Client: Which surface of the target does this binder cover?

Consultant: The target is a serine protease from Coriobacteriia. The binder covers a short helical stretch and neighboring loops and strands, which present aromatic rings, acidic side chains and exposed backbone. All structures and binding effects here are computed predictions, not measurements.

Client: Here is the target sequence: MYEPSKIMQSFFIAGFQYHDGALALKKLKAGKKLELIAEPDNPHDPDAVAIYRKGVHLGYVPGDSNATIAQLLRFGHANVLECRIMQVDKKADPWKQVRVGIYVTDNRKQKKAE

And here is the starting design, an 81-residue minibinder: MSRRERRRREERVAIIAEALRALAEAAGVRIEGEEELEELARAMDEYVEEYGSPPRDGDSPRGVERFVREYRRERRRGRLR

Backbone model:
């Protein structure tokens, strides 16, 4: 059942300019859904969360914003999260070209029938 | 490496070079000419290809300052790229 989603966080994709996704910048548009993949064996950060679009690596959730997302993914709660592009700005500095939002199912306003 | 793969890599390196220039400027780090910039961009591309991610803080001015410093240290030691 679809639940109303509330924005939990927003940020620019970290490292976007260094991954193949930068080559496909023209195909990235507001509203597109992205995939979040935890990388617990990342040599730089055990809380690293990679961001993909249809198998193409776009970069990472910033390290100062990744702890909650990493924990939710680690414990199998990916189903309450959704990542979508909020804005693409081809003229911005490389580290500010793709802004994304992390949305979470807000279950507080619904009566539980289950 | 196919012609398509070489062109994609060259395009990626150009994007990395532009990003490194902007970040170095933000960090107040002077890059010593276009040759050094291209070498830095290729080094970053190789790093990401090998490790899957950029070095720590690699999209911040501080991280780029460290990357440039380490690159220059290795060049002084005569290491090949």
């Amino acid at each position: 059942m679809y639940e109303p989603s509330k924005i939990m966080q927003s940020f620019f994709i970290a490292g976007f300019q260094y991954h193949d996704g930068a080559l496909a910048l023209k195909k990235l548009k507001a509203g597109k859904k992205l995939e979040l993949i935890a990388e617990p064996d990342n040599p730089h950060d055990p809380d690293a969360v990679a961001i993909y679009r249809k198998g193409v690596h776009l970069g990472y959730v910033p390290g100062d914003s990744n702890a909650t997302i990493a924990q939710l993914l680690r414990f199998g709660h990916a189903n309450v999260l959704e990542c979508r592009i909020m804005q693409v700005d081809k003229k911005a500095d490389p580290w500010k070209q793709v802004r994304v939002g992390i949305y979470v199912t807000d279950n507080r306003k619904q009566k539980k029938a289950e | 490496m196919s012609r398509r793969e070489r062109r994609r890599r060259e395009e990626r390196v150009a994007i990395i070079a532009e990003a490194l220039r902007a970040l170095a400027e933000a960090a107040g780090v002077r890059i010593e000419g276009e040759e050094e910039l291209e070498e830095l961009a290729r080094a970053m591309d190789e790093y990401v290809e090998e490790y899957g991610s950029p070095p720590r803080d690699g999209d911040s001015p501080r991280g780029v300052e460290r990357f440039v410093r380490e690159y220059r240290r290795e060049r002084r030691r005569g290491r090949l790229r």

Each step is compared with the working design, the best so far. What about R8F/M44I? Binder Arg8 in helix 1 rests against target Leu23, and Met44 in helix 2 against target Tyr18.

Consultant: The pair is predicted to impair binding severely. No reliable bound arrangement emerges, so the new contacts are unknown. Losing a positive charge near target Asp20 could matter, as could putting a stiffer, branched side chain against the tyrosine.

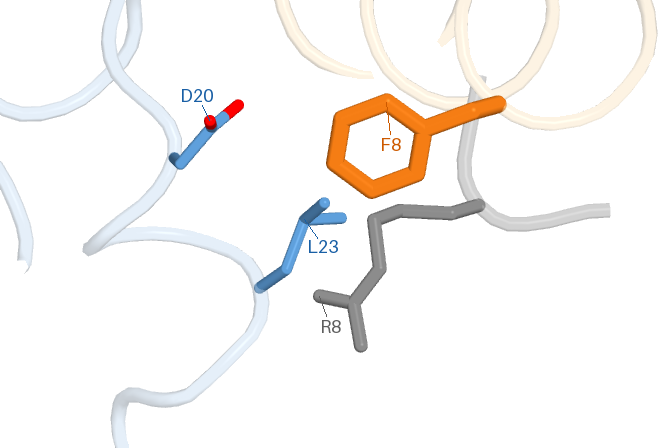
R8F is shown with target Asp20 and Leu23, with the old side chain gray, the new one orange and target residues blue. The close-ups each come from a single predicted structure, whose polar contacts are dashed; the text goes by what most predictions agree on, which may be fewer bonds.

Client: And L23R? The binder's own Leu23, in helix 1, lies against target Trp95.

Consultant: It comes out behind in the prediction, and the binder's placement becomes uncertain. A compact hydrocarbon probably suits this side of the tryptophan better than a long, charged side chain.

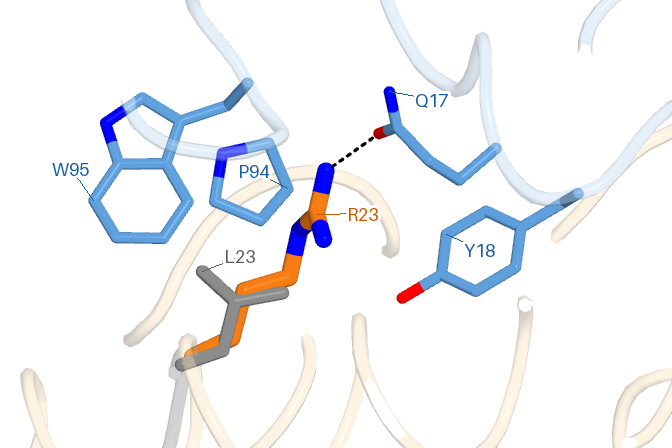
L23R is shown with target Gln17, Tyr18, Pro94 and Trp95.

Client: In the binder's loop, Ser53 touches target Tyr60. What does S53P do?

Consultant: The calculation disfavors it. Proline still touches Tyr60, while binder Ala26 gains contact with target Trp95, and binder Val48 with target Tyr18 and His19. These contacts don't explain the setback.

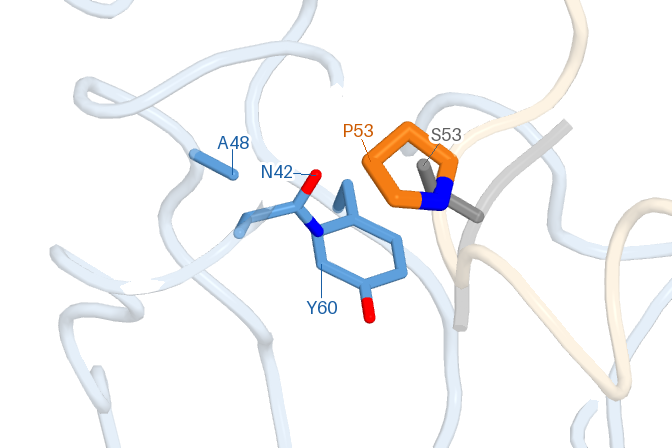
S53P is shown with target Asn42, Ala48 and Tyr60, with the old binder laid onto the new pose.

Client: How about P55Q/D59N, also in that loop? Pro55 grazes target His44, while Asp59 touches target Ala14 and hydrogen-bonds to the backbone of target Gly15.

Consultant: This is expected to reduce affinity, and the complex cannot be modelled with confidence. The loop loses both proline's rigidity and aspartate's charge, and either could be responsible.

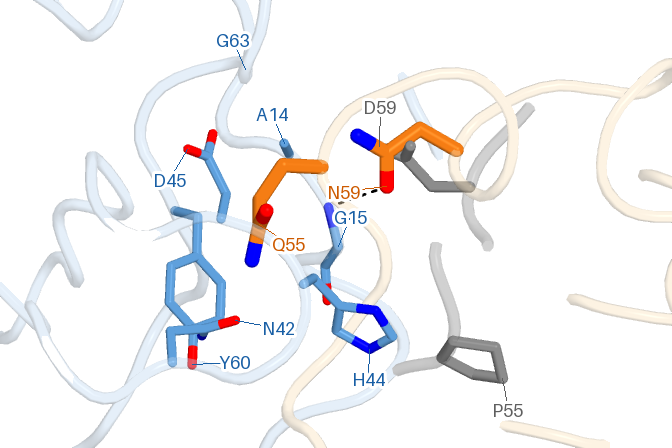
P55Q/D59N is shown with target residues including Ala14, Gly15 and His44.

Client: What happens with A26R/G58A? Ala26 in helix 1 has no consistent partner, and Gly58 in the loop makes a backbone hydrogen bond to target Tyr18.

Consultant: The pair is predicted to improve binding, and both replacements enter the working design. Arg26 forms a salt bridge with target Asp93 and lies against target Trp95. Ala58 keeps the backbone bond and adds packing against Tyr18, while binder Asp59 gains a hydrogen bond to target Gln17. Charge pairing and fuller coverage of the rings may both contribute.

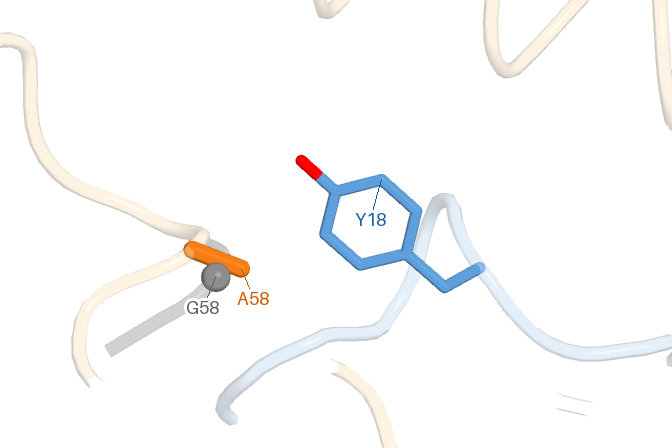
G58A is shown beside target Tyr18.

Client: Then R26S/D59Y? Arg26 has those contacts with Asp93 and Trp95, and Asp59 now touches target Ala14 and Trp95 besides bonding to Gly15 and Gln17.

Consultant: It comes out far behind in the prediction, with no dependable placement. Serine cannot form the salt bridge, and tyrosine may be too bulky for the aspartate's site, but their effects cannot be separated.

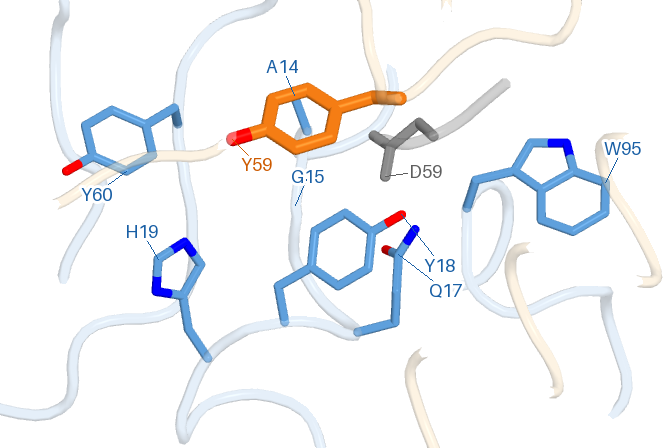
D59Y is shown with target residues including Ala14, Gly15, Gln17 and Trp95.

Client: A19L/D59E changes that same aspartate along with Ala19, which sits in helix 1 against target Gln17 and Pro94. How does it fare?

Consultant: The calculation strongly disfavors it and leaves the binding geometry unresolved. Both side chains grow while the charge stays the same, which suggests crowding or misplaced hydrogen-bonding groups.

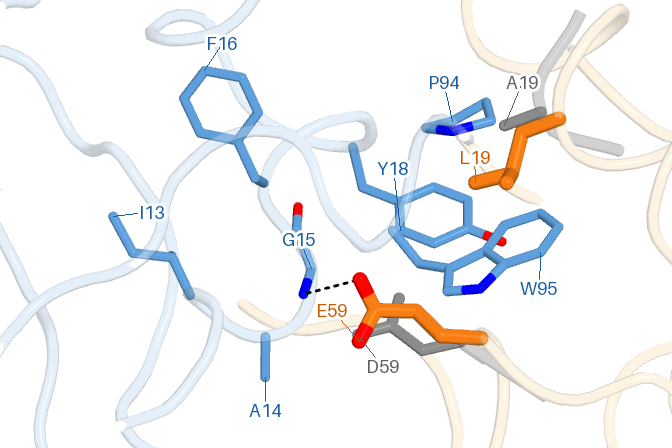
A19L/D59E is shown with target residues including Ala14, Gly15, Pro94 and Trp95.

Client: What about Y47F/V48L in helix 2? Tyr47 leans on target His44 and hydrogen-bonds to it, and Val48 just brushes target Tyr18 and His19.

Consultant: This is expected to reduce affinity sharply, and no trustworthy complex results. Phenylalanine lacks the hydroxyl for that hydrogen bond, a plausible cause, though the larger leucine could also interfere.

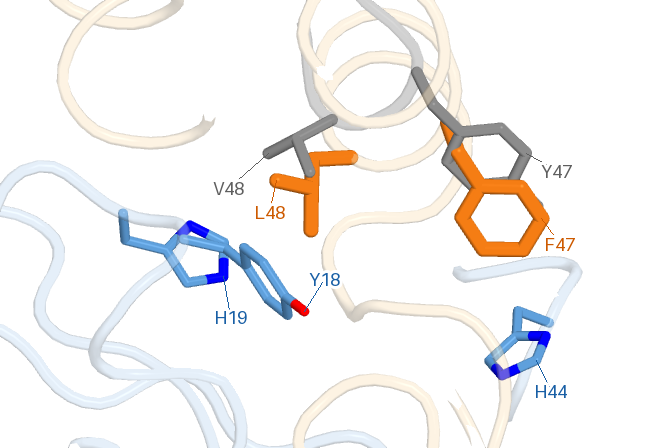
Y47F/V48L is shown with target Tyr18, His19 and His44.

Client: And E11A/Y51V? Glu11 in helix 1 makes only glancing contact with target Leu23, and Tyr51 in helix 2 rests on target Pro43.

Consultant: It comes out ahead in the prediction, so both are carried forward. Ala11 still only grazes Leu23, and Val51 keeps the Pro43 contact. Binder Arg56 gains a hydrogen bond to the backbone of target His44, while binder Ser53 leaves target Tyr60. The smaller valine may let the loop settle differently, or removing a negative charge may help near target Asp20.

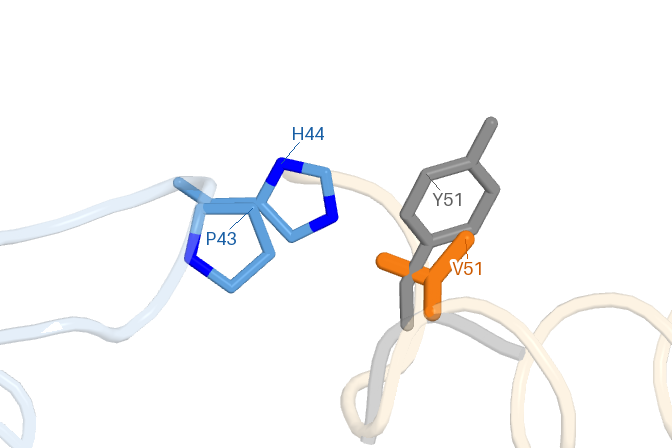
Y51V is shown with target Pro43 and His44.

Client: What does Y47V do alone? Tyr47 still has its packing and hydrogen bond with target His44.

Consultant: It is predicted to impair binding. Val47 makes no lasting contact with the target, although binder Ser53 returns to target Tyr60. Valine is probably too short to reach the histidine, and its side chain cannot hydrogen-bond.

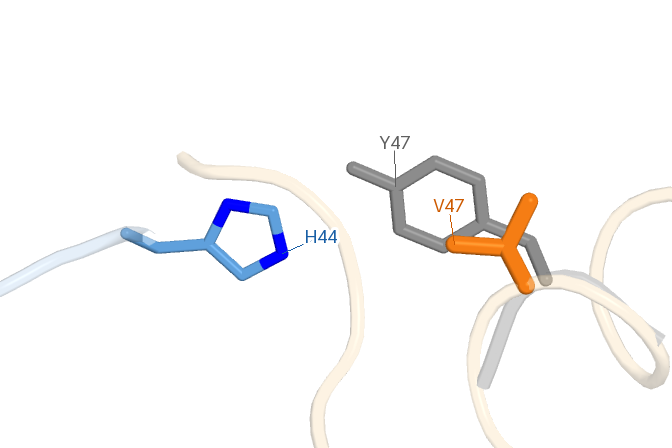
Y47V is shown beside target His44.

Client: Binder Ala58 touches target Tyr18 and bonds to it through the backbone. How does A58W fare?

Consultant: It is heavily disfavored by the calculation, which finds no convincing position for the binder. With the loop backbone so close to the target, there is likely room for a methyl group but not an indole ring.

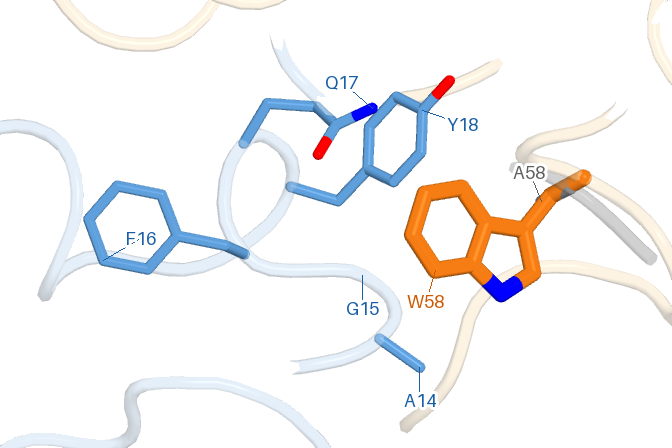
A58W is shown with target Ala14 through Tyr18.

Client: What about D59N by itself? Asp59 still touches target Ala14 and Trp95 and bonds to target Gln17 and the Gly15 backbone.

Consultant: It is expected to reduce affinity greatly. Asn59 keeps Gln17 and Trp95 but loses Ala14 and the Gly15 bond. Binder Pro54 also loses its backbone bond to target His44, while Ser53 regains target Tyr60. Asparagine is nearly the same size, so the carboxylate itself seems important, probably as a strong acceptor for a backbone NH.

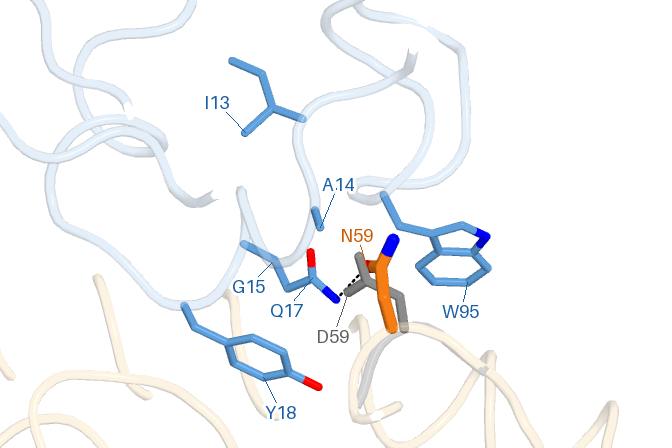
D59N is shown with target residues including Ala14, Gly15, Gln17 and Trp95.

Client: V51Y/A58G restores two starting residues, where Val51 contacts target Pro43 and Ala58 contacts target Tyr18. What follows?

Consultant: It falls far behind in the prediction. Tyr51 finds no stable partner, and Gly58 keeps the backbone bond without the packing. Binder Ala19 loses a contact with target Trp95, and Pro54 its bond to target His44. Valine and alanine may help seat the loop, though this step cannot apportion the effect.

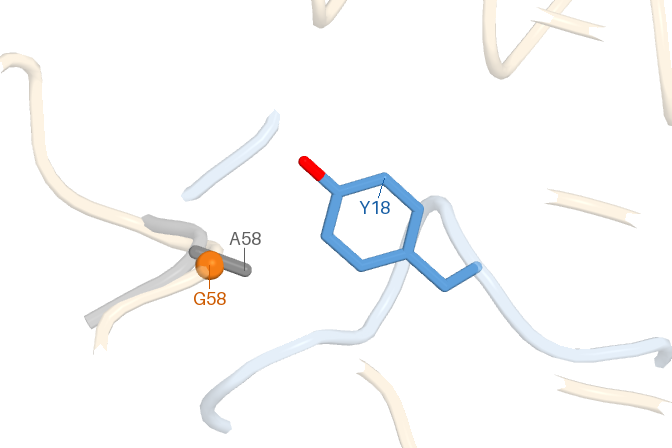
A58G is shown beside target Tyr18.

Client: And A22L? The binder's Ala22, in helix 1, touches target Trp95.

Consultant: The calculation favors it, and it joins the working design. Leu22 reaches both Pro94 and Trp95 on the target, although binder Ala19 gives up its Trp95 contact. The larger nonpolar side chain probably buries more of those neighboring rings.

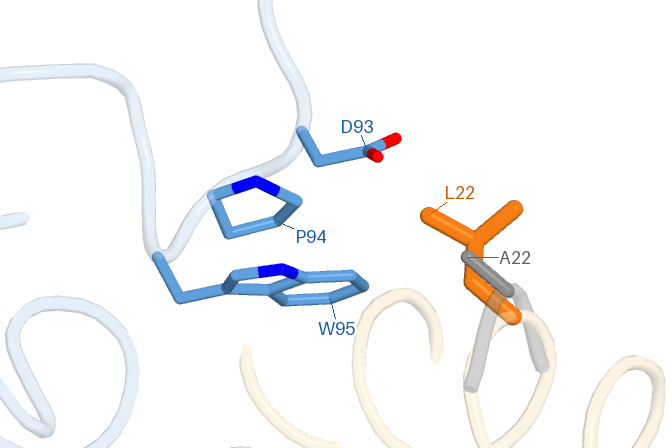
A22L is shown with target Asp93, Pro94 and Trp95.

Client: Arg12 in helix 1 forms a salt bridge with target Asp20. What does R12E do?

Consultant: It is predicted to impair binding substantially. Glu12 bonds to the backbone of target His19 and touches target Leu23, but puts a negative charge close to Asp20. Binder Ser53 also loses a hydrogen bond to target Asn42. Turning attraction into repulsion likely outweighs the new contacts.

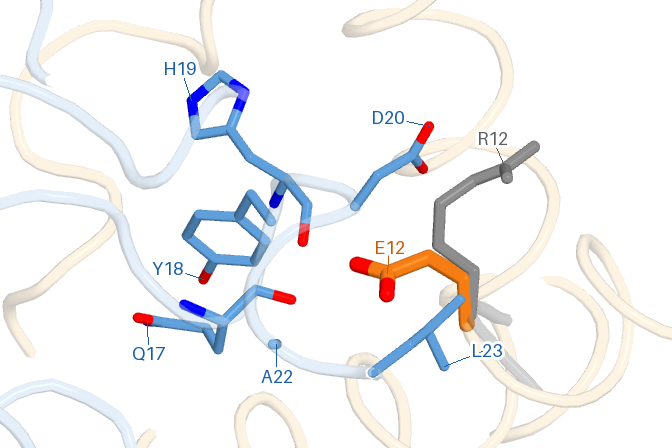
R12E is shown with target residues including His19, Asp20 and Leu23.

Client: How about I15V/Y47R? Ile15 in helix 1 nestles against target Gln17, Ala22 and Leu23, and Tyr47 hydrogen-bonds to target His44.

Consultant: The pair is strongly disfavored by the calculation. Val15 retains only Gln17, and Arg47 has no persistent contact, though binder Ala11 now rests on target Leu23. Thinner hydrophobic packing and the missing histidine bond could both contribute.

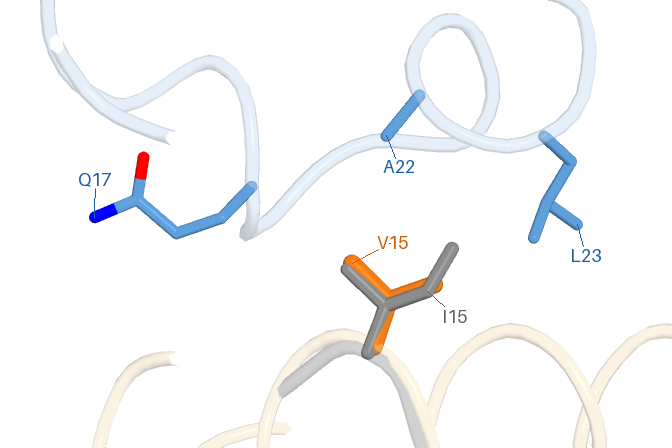
I15V is shown with target Gln17, Ala22 and Leu23.

Client: And A19H/V51I? Ala19 sits against target Gln17 and Pro94, and Val51 against target Pro43.

Consultant: This is expected to reduce affinity by a wide margin. Both new residues keep those partners, but binder Leu22 loses target Trp95. Histidine may push helix 1 away from the tryptophan, though an effect of the isoleucine cannot be excluded.

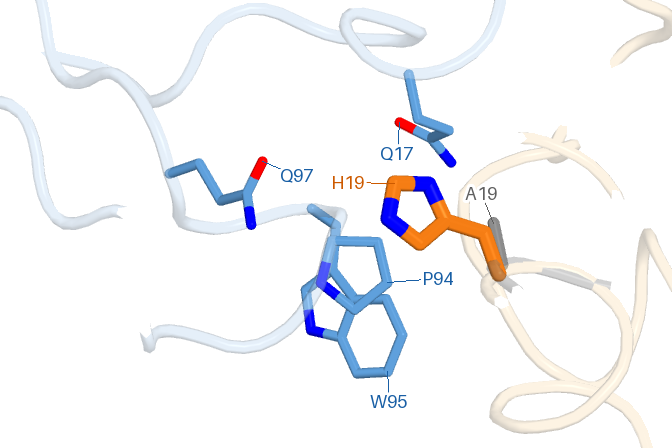
A19H is shown with target Gln17, Pro94, Trp95 and Gln97.

Client: Which design ranks best overall?

Consultant: The one carrying E11A/A22L/A26R/Y51V/G58A. It comes out far ahead of the start in the prediction, with a confidently modelled interface.

Its sequence is: MSRRERRRREARVAIIAEALRLLAERAGVRIEGEEELEELARAMDEYVEEVGSPPRDADSPRGVERFVREYRRERRRGRLR

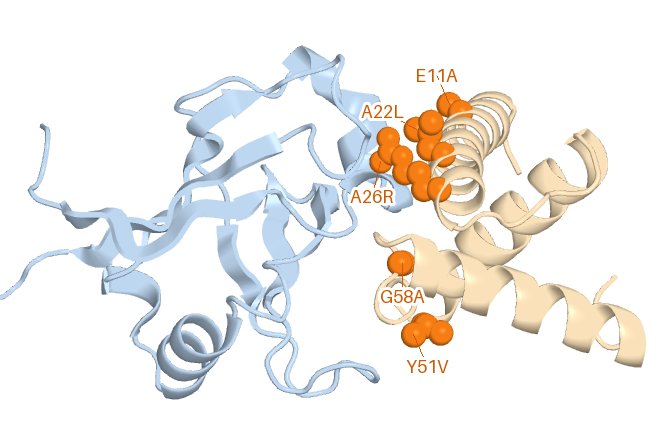
The whole final complex is shown with the target pale blue, the binder pale orange and side chains that differ from the start as orange spheres.

Client: So what does this target want from a binder?

Consultant: Along helix 1, the predictions favor a nonpolar face flanked by positive charges. Binder Arg8 and Arg12 pair with target Asp20, and Arg26 with target Asp93. Between them, binder Ile15 covers target Gln17, Ala22 and Leu23, a small Ala19 fits against target Gln17 and Pro94, and binder Leu22 and Leu23 cover target Trp95.

Elsewhere, they favor surrounding target Tyr18 with binder Ile16, Met44, Pro54 and Ala58, and placing Val51 on target Pro43. The preferred polar anchors are Tyr47, bonding to target His44, and Asp59, bonding to target Gln17 and the Gly15 backbone.

Single replacements argue against an acid at binder position 12, arginine at 23, valine at 47, proline at 53, a bulky ring at 58 and even a neutral amide at 59. Paired replacements suggest, less firmly, keeping position 19 small and not shortening Ile15.